# A minibinder against a DinB family protein

The starting design was a 63-residue minibinder with three helices and a tail rich in aromatic residues. Its target was a DinB family protein from an Omnitrophica bacterium. All structures and binding outcomes described here were computed, and none was measured in an assay.

Target sequence: MIQHIQSLIGHCTWANRLTIESLLACKAAQIEGPRLLAHVLAVEQIWLSRLQNQERAFINWPSITMNECRALAAECAEGWIVFFRGLTEPDLQRGIEFRTKQGELFEMTVAEILMQVITHGAHHRGQIARIVAMEGGKAASTDFILYARSRSTGDPDPTT

Starting binder sequence: RRRRIRREMAELYRFYLRRGLSPEDAAILARYIATFGEDPETRRRGREILERMQKLRFYYYAR

Structure prediction before any mutation:
């Protein structure tokens, strides 16, 4: 179970990086695309913080630059690596309590939170890809099969 | 190219200072991100700082 979920979170890290590169190369998509990407990354960090039992003031829709998105993506990637080092199979069923921005108390299992991170990221990256394509740019290709093949050839970026 | 990288580093440096990093750590991370860790020592030090940030629960942009 953990190995499959870890692979899917690894895909998020890889896909976020490709999406950043796609947006940096697309001059026409410099408002809504970056806004959606910043949201994906901010929400990832919020979930990481909740998994670490931290309740802090967070901004779901931050106003940050593309370079700050690169920084945030690197932070998220490292945070996931650290998180999975300590994760055990029983931990997947552990309940995590947190408050929404509106102050409502919720509880989700670790597994449910990880599934939310995975699906939420894919949802918005699909929106970003469509925006880039509509503006005449080259949308990032982030299908999981492409990630899986990049792992078979080694580093996620085998050309560097 | 080098002028663009310098501007990116300055922007990232200020970003990391706002997140509560020391000037030394902020400079290392800014260089790491701006140059994709081309320098092996910067890459190693940058990853160590990022890992420490996650363990120490540093604020991000919310402060």
């Amino acid at each position: 179970m953990i190995q499959h979920i870890q692979s899917l979170i690894g895909h998020c890290t890889w896909a976020n990086r490709l999406t950043i590169e796609s947006l940096l190369a697309c001059k026409a998509a410099q408002i809504e695309g970056p806004r959606l990407l910043a949201h994906v990354l901010a929400v990832e960090q919020i979930w990481l913080s909740r998994l670490q039992n931290q309740e802090r003031a967070f901004i779901n829709w931050p106003s940050i630059t593309m370079n700050e998105c690169r920084a945030l993506a690197a932070e998220c990637a490292e945070g996931w690596i650290v998180f999975f080092r300590g994760l055990t199979e029983p931990d997947l069923q552990r309940g995590i309590e947190f408050r929404t921005k509106q102050g409502e108390l919720f509880e989700m299992t670790v597994a449910e939170i990880l599934m939310q991170v995975i699906t939420h990221g894919a949802h918005h990256r699909g929106q970003i890809a469509r925006i880039v394509a509509m503006e005449g740019g080259k949308a990032a290709s982030t299908d999981f099969i492409l990630y899986a093949r990049s792992r078979s050839t080694g580093d996620p970026d085998p050309t560097t | 190219r080098r002028r663009r990288i310098r501007r990116e580093m300055a922007e990232l440096y200020r970003f990391y200072l706002r997140r509560g990093l020391s000037p030394e750590d902020a400079a290392i991370l800014a260089r790491y991100i701006a140059t994709f860790g081309e320098d092996p020592e910067t890459r190693r030090r940058g990853r160590e700082i990022l890992e420490r940030m996650q363990k120490l629960r540093f604020y991000y942009y919310a402060r």

The binder lay along a helical stretch of the target running from Asn67 to Arg85. Binder helix 1 faced target Asn67, Glu68, Ala71 and Glu75, helix 2 met Arg70 and Ala71, and helix 3 covered the surface from Ala74 to Arg85. The tail reached toward target Gln45, Arg56 and Phe58. Each trial made one substitution in the parent sequence, meaning the best design up to that point, and was judged against it.

## Contacts with target residues 67 to 75

The first trial made Ile33Lys in binder helix 2. The isoleucine had packed against target Arg70 and Ala71, and its backbone had formed a hydrogen bond with Arg70. The change was predicted to hurt binding severely. No reliable bound arrangement emerged, so the lysine's contacts could not be read. A positive charge probably fitted poorly beside an arginine, on a surface that had been covered by hydrocarbon.

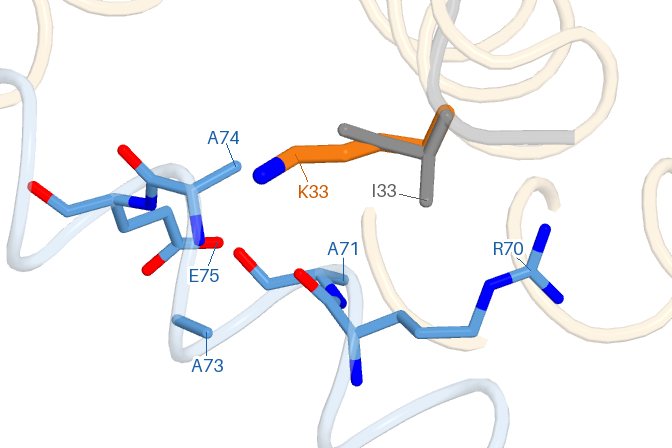
Ile33Lys overlaid on the parent's pose near target Arg70, Ala71 and Ala74, with the old side chain gray, the new one orange and target residues blue. The close-ups each come from a single predicted structure, whose polar contacts are dashed; the description keeps to bonds found in a majority of the models.

Trial 2 made Arg18Glu in helix 1, where the arginine had formed a salt bridge with target Glu68. With Arg18Glu, the binder was predicted to hold the target far less firmly. Its position on the target became uncertain. Reversing the charge presumably turned an attraction into a repulsion between neighboring carboxylates.

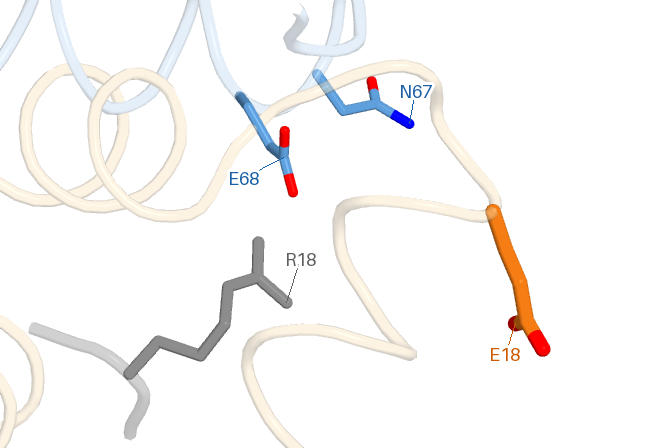
Arg18Glu overlaid on the parent's pose beside target Asn67 and Glu68.

Trial 3 made Tyr16Ile, also in helix 1. The tyrosine had rested against target Ala71 and Glu75. The substitution greatly reduced predicted affinity, and the complex could not be modelled with confidence. Isoleucine is hydrophobic too, but it is shorter and lacks both ring and hydroxyl, so it may have been unable to span the same surface.

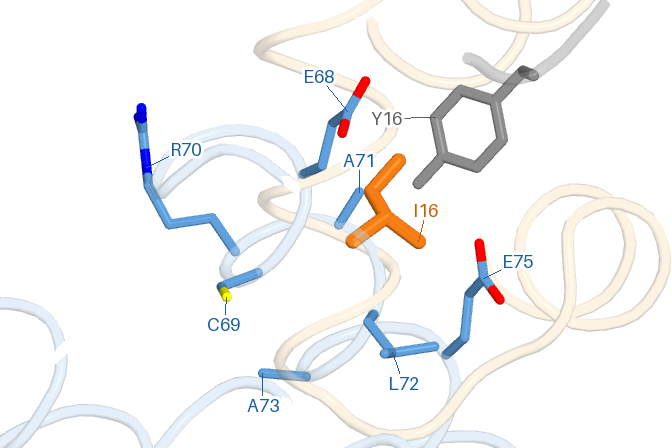
Tyr16Ile overlaid on the parent's pose near target Ala71, Leu72 and Glu75.

In trial 4, Met53Ser replaced a helix 3 residue that only grazed target Glu75. The substitution was binding-neutral in the prediction. The serine made no lasting contact, the binder shifted, and binder Gln54 lost its hydrogen bond to the backbone of target Glu75. The methionine apparently contributed little, and the parent sequence was kept.

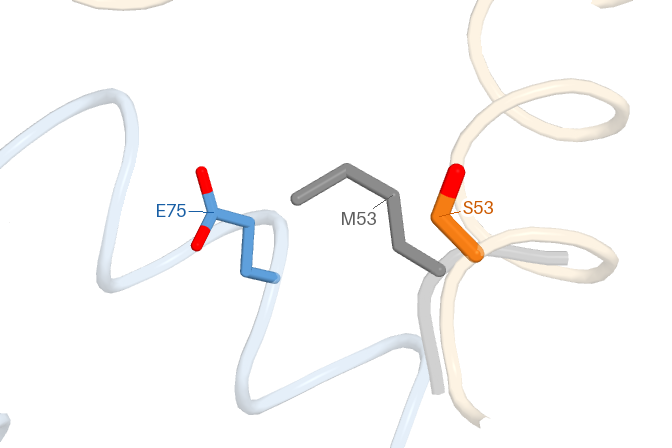
Met53Ser beside target Glu75.

Trial 5 made Ala34Ser in helix 2, at a residue in marginal contact with target Arg70. This left the modelled binder no more or less sticky toward the target. Serine remained just as peripheral, although binder Glu8 gained a backbone hydrogen bond with target Asn67. The added hydroxyl seemed to find no useful partner, and the substitution was not retained.

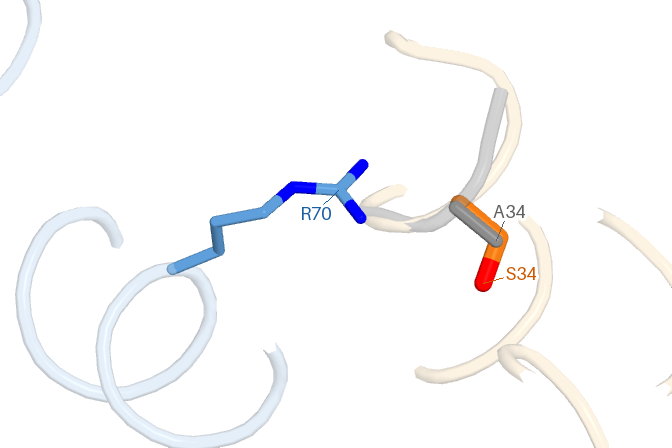
Ala34Ser beside target Arg70.

Trial 6 made Glu8Asp in helix 1. The glutamate had packed on target Asn67 and formed a salt bridge with Arg70. The change was predicted to help binding, and the variant became the parent sequence. Aspartate kept both interactions and added a hydrogen bond to Asn67.

Other contacts changed as well. Binder Phe36 came to lie against target Arg17 and Ile20, and binder Glu38 paired with Arg17. Binder Glu11 let go of target Thr65 and no longer sat close to the like charge of Glu68. The benefit may therefore have come from this wider adjustment, and it could not be assigned to the new hydrogen bond alone.

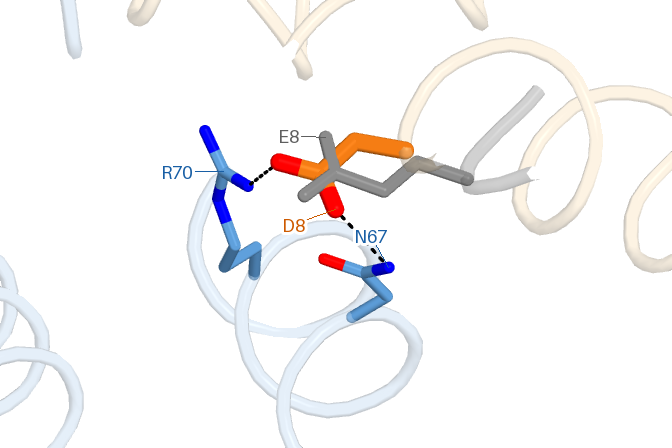
Glu8Asp with target Asn67 and Arg70.

## The C-terminal part of the binder

Trial 7 made Tyr60Glu in the tail. In the current parent sequence, the tyrosine had left its starting site and merely brushed target Glu75. With Tyr60Glu, the binder was expected to hold the target about as firmly. The glutamate had no stable partner, while binder Arg57 gained hydrogen bonds to target Gln52 and Gln54. The tail was probably too loosely placed for this side chain to matter much, and tyrosine was kept.

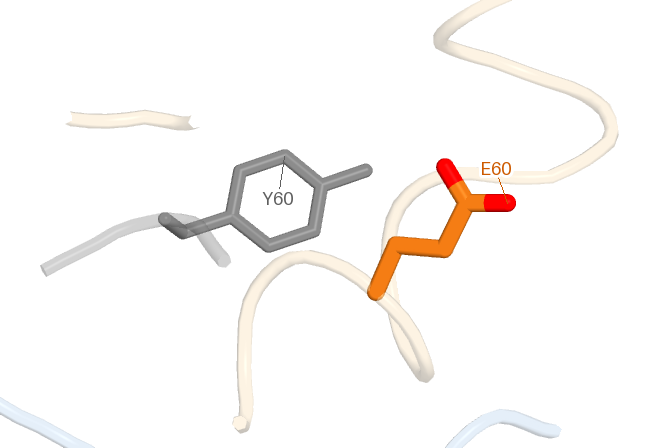
Tyr60Glu with the earlier binder overlaid on the new pose and no target residue near enough to be drawn.

Trial 8 made Gln54Arg in binder helix 3. The glutamine had hydrogen-bonded to the backbone of target Glu75 and packed on Gly79. The substitution reduced computed affinity. Arginine stayed against Gly79 but made its hydrogen bonds with target Gln45 and Gln52 instead, and binder Glu51 lost its packing on target Glu78. The new bonds evidently did not compensate, perhaps because a long, charged side chain was costly to confine there.

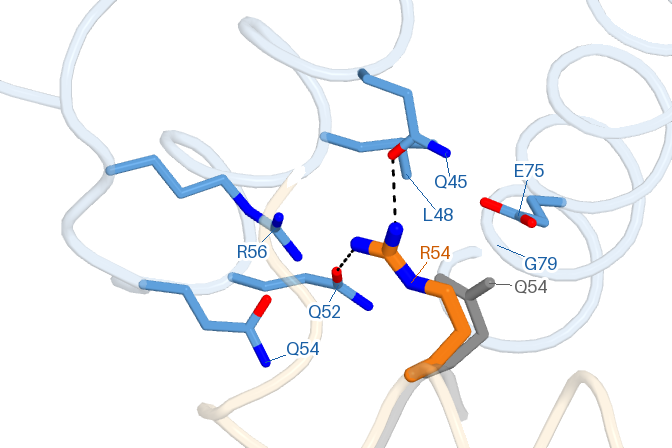
Gln54Arg among target Gln45, Gln52, Glu75 and Gly79.

Trial 9 made Gln54His, replacing the same glutamine and its contacts with target Glu75 and Gly79. This was a predicted gain for binding, and it was carried forward. Histidine hydrogen-bonded to target Gln52 and packed against Gln52, Gly79 and Val82. Binder Arg47 gained packing on target Glu78 as binder Glu51 lost it.

Since arginine had also bonded to Gln52, the likelier distinction was shape. Glycine has no side chain, and a compact, flat ring could cover the space it leaves while also touching the valine.

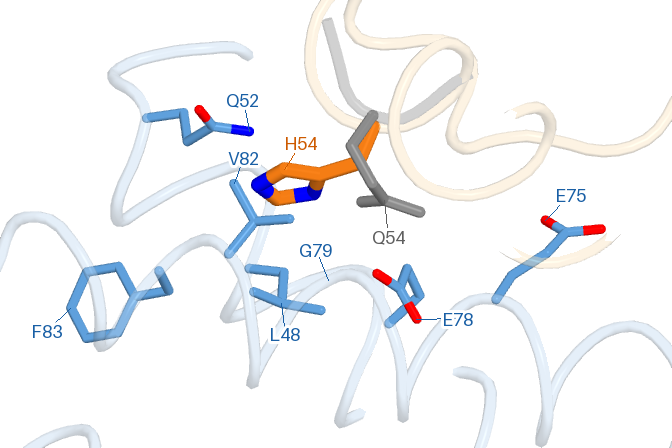
Gln54His among target Gln52, Gly79 and Val82.

## Around target Arg70 and Glu75

Trial 10 made Arg19Lys in helix 1, where the arginine had formed a salt bridge with target Glu75. The substitution rendered the modelled binder less sticky toward the target. Despite its positive charge, lysine made no persistent contact. The salt bridge from binder Arg18 to target Glu68 also disappeared, and packing on target Glu78 passed from binder Arg47 back to Glu51. Arginine's longer reach and broad guanidinium group were probably needed to engage Glu75.

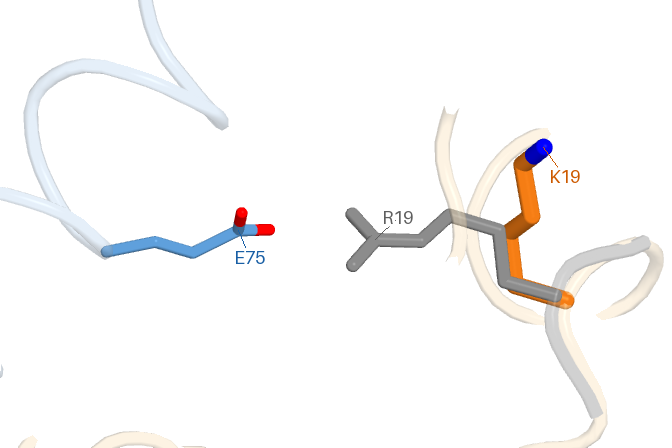
Arg19Lys beside target Glu75.

Trial 11 made Ile33Trp. The isoleucine now packed against target Arg70, Ala71 and Ala74, still with its backbone bonded to Arg70. The change was predicted to hurt binding greatly. Tryptophan touched the alanines but lost Arg70, and the binder moved. Binder Asp8 lost its salt bridge to Arg70, and binder Phe15 and Tyr16 came away from Ala71, although binder Glu11 regained target Thr65.

The large ring seemed to prop the surfaces apart. Together with the lysine result, this suggested a site suited to a nonpolar side chain of moderate size.

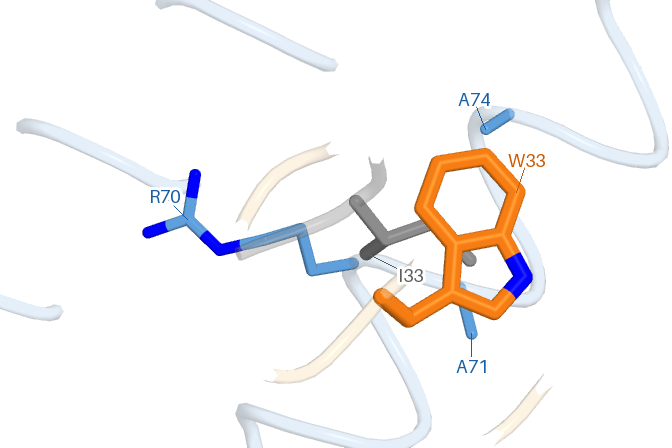
Ile33Trp against target Arg70, Ala71 and Ala74.

Trial 12 made Leu50Val in helix 3. The leucine had packed on target Ala74, Glu75 and Glu78. With Leu50Val, the binder was predicted to hold the target much less firmly. Valine retained the glutamates but no longer reached Ala74, and the binder shifted, with its Glu11 contacting target Thr65 and Asn67 and approaching Glu68. The shorter side chain probably left a gap over the alanine, and valine is also less favorable in a helix.

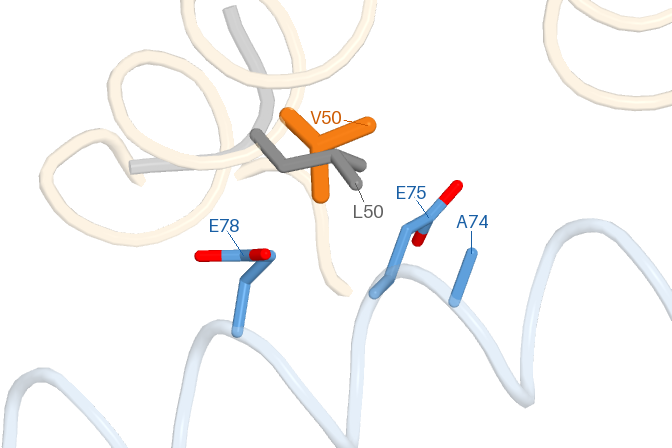
Leu50Val against target Ala74, Glu75 and Glu78.

Trial 13 made Phe36Asp in the loop after helix 2. The phenylalanine had packed against target Arg17, Ile20, Glu21 and Arg70, with a backbone hydrogen bond to Arg17. The substitution enhanced predicted affinity and was adopted into the parent sequence. Aspartate gave up those contacts for a salt bridge with Arg70, and binder Glu38 lost its pairing with Arg17. Binder Glu11 bonded to target Thr65 and packed on Asn67, close again to Glu68.

The Glu11 contacts had also appeared in unfavorable variants, so the new salt bridge was the more plausible cause. At this largely charged site, a complementary charge appeared to be worth more than broad aromatic contact.

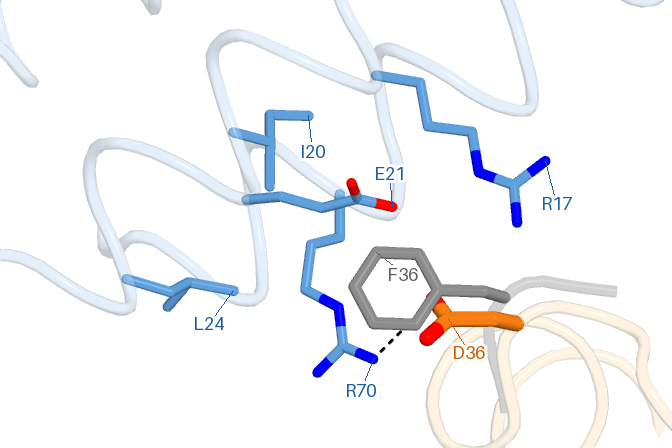
Phe36Asp with target Arg17, Ile20, Glu21 and Arg70.

Trial 14 made Arg19Val, replacing the helix 1 arginine paired with target Glu75. This was a large predicted loss for binding. Valine made no steady contact, the binder shifted, and binder Tyr16 lost its packing on target Ala71 and Glu75. New contacts from binder His54 to target Gln52 and from binder Tyr59 to Glu75 did not make up for it. As with lysine, neighboring interactions failed too, suggesting that Arg19 helped hold helix 1 in place.

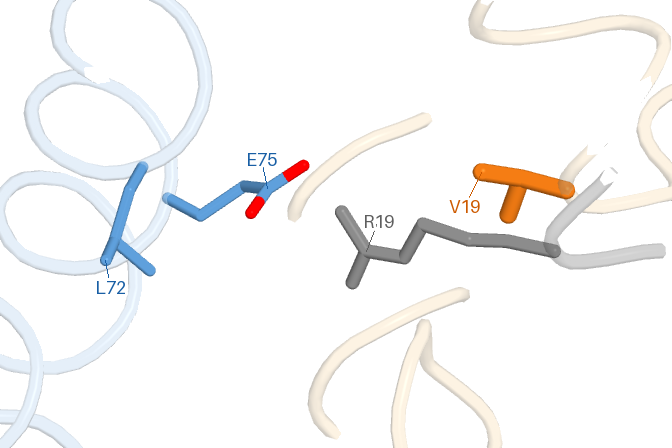
Arg19Val near target Leu72 and Glu75.

Trial 15 repeated Leu50Val in the parent sequence that now carried Asp36. Leucine again lay against target Ala74, Glu75 and Glu78. The substitution made the modelled binder less sticky, though the loss was smaller than before. Valine again missed Ala74, and binder Ile33 also lost contact with that alanine. Both trials pointed to coverage of Ala74 as the likely value of leucine.

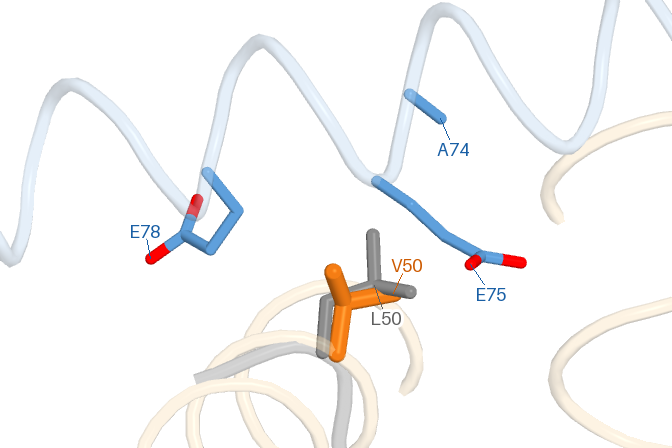
Leu50Val in the Asp36 background, with target Ala74, Glu75 and Glu78.

## Contacts with target Arg85, Gln52 and Asn67

Trial 16 made Glu51Ala in helix 3. The glutamate had packed on target Val82 and formed a salt bridge with Arg85, but had also lain near the like charge of Glu78. The change was predicted to be neutral for binding and was not kept. Alanine only skimmed Glu78 and Val82, while binder Tyr61 gained contact with target Ile59. Removing an attraction and a repulsion together may have left the balance unchanged.

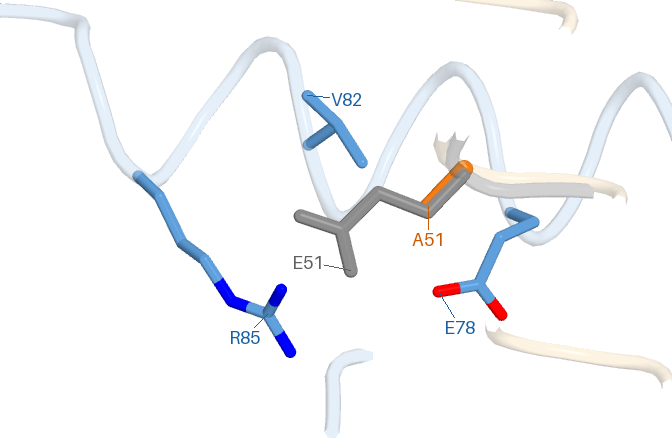
Glu51Ala near target Glu78, Val82 and Arg85.

Trial 17 made Arg57His in the tail. The arginine had hydrogen-bonded to the backbone of target Gln52 and packed on target Gln52 and Gln54. With Arg57His, the binder was expected to hold the target just as firmly. Histidine packed on the same glutamines and also bonded to Gln52, so a full positive charge seemed unnecessary. The parent sequence stayed as it was.

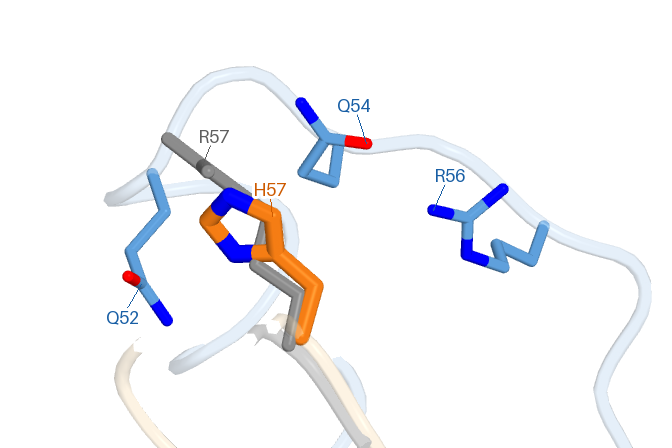
Arg57His near target Gln52, Gln54 and Arg56.

Trial 18 made Asp8Ala in helix 1. The aspartate had bonded to and packed on target Asn67 and formed a salt bridge with Arg70. The substitution was neutral with respect to predicted affinity and was not adopted. Alanine made only faint contact with either residue. Binder Asp36 now also paired with Arg70, which may have made the charge at position 8 dispensable.

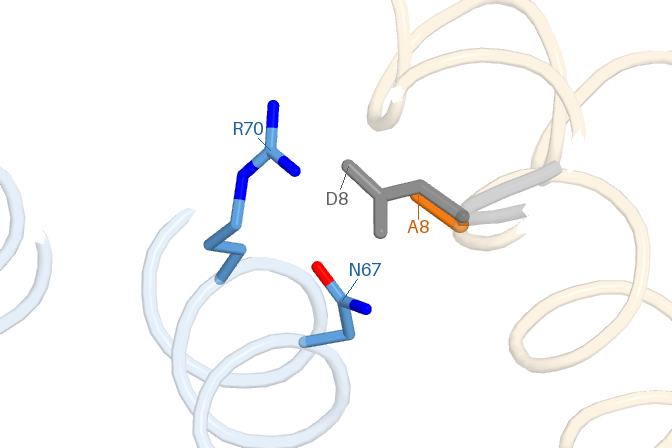
Asp8Ala near target Asn67 and Arg70.

Trial 19 made Asp8Glu, restoring the original residue in place of the aspartate that contacted target Asn67 and Arg70. This was computed to be binding-neutral, and aspartate was kept. Glutamate retained the packing and salt bridge but lacked the hydrogen bond, while binder Tyr60 and Ala62 gained contact with target Ile59. The advantage of aspartate in trial 6 thus seemed to depend on the rest of the sequence.

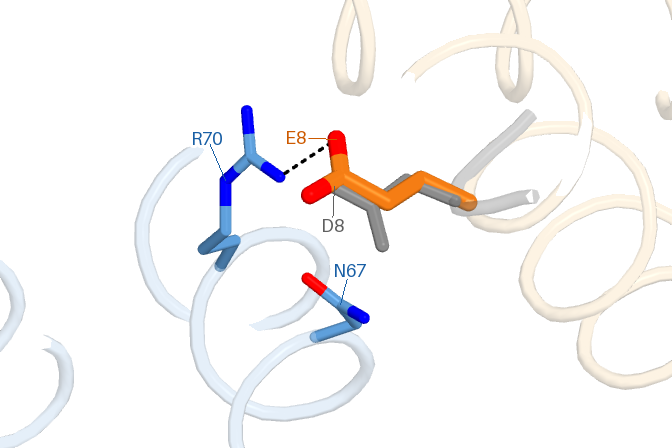
Asp8Glu with target Asn67 and Arg70.

## The interface as a whole

The best design came from trial 13 and carried Glu8Asp/Phe36Asp/Gln54His. It was predicted to bind far better than the starting design, and its interface was modelled with confidence.

Final binder sequence: RRRRIRRDMAELYRFYLRRGLSPEDAAILARYIATDGEDPETRRRGREILERMHKLRFYYYAR

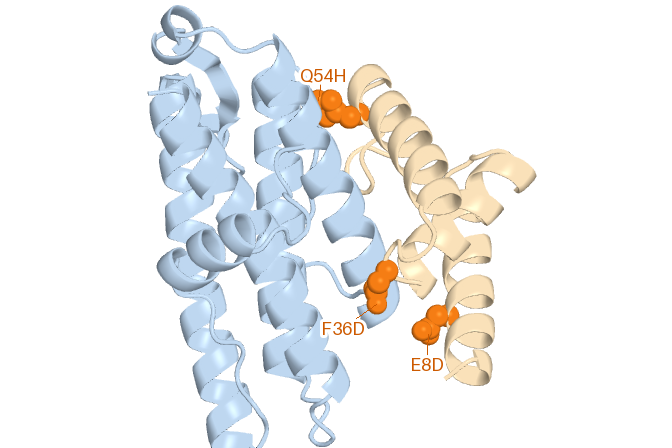
The final complex, with the target pale blue, the binder pale orange and the side chains that differ from the start shown as orange spheres.

The predictions favored a closely fitted cover over target Ala71 and Ala74, supplied by binder Tyr16, Ile33 and Leu50. Shorter branched residues at positions 16 and 50 were disfavored, as were the charged lysine and bulky tryptophan at position 33.

Around that core, they favored complementary charges: binder Arg18 against target Glu68, Arg19 against Glu75, and Asp36 against Arg70. An acid at position 18 was best avoided, and even lysine did not replace arginine at position 19. At binder position 54, a histidine ring lying among target Gln52, Gly79 and Val82 was preferred to glutamine, while arginine was disfavored.

Binder positions 34, 51, 53, 57 and 60 tolerated the substitutions tried, as did position 8 in the final background. The modelled interface depended mainly on side chains sized to the alanine patch, correctly placed charges beside it, and a compact ring over target Gly79.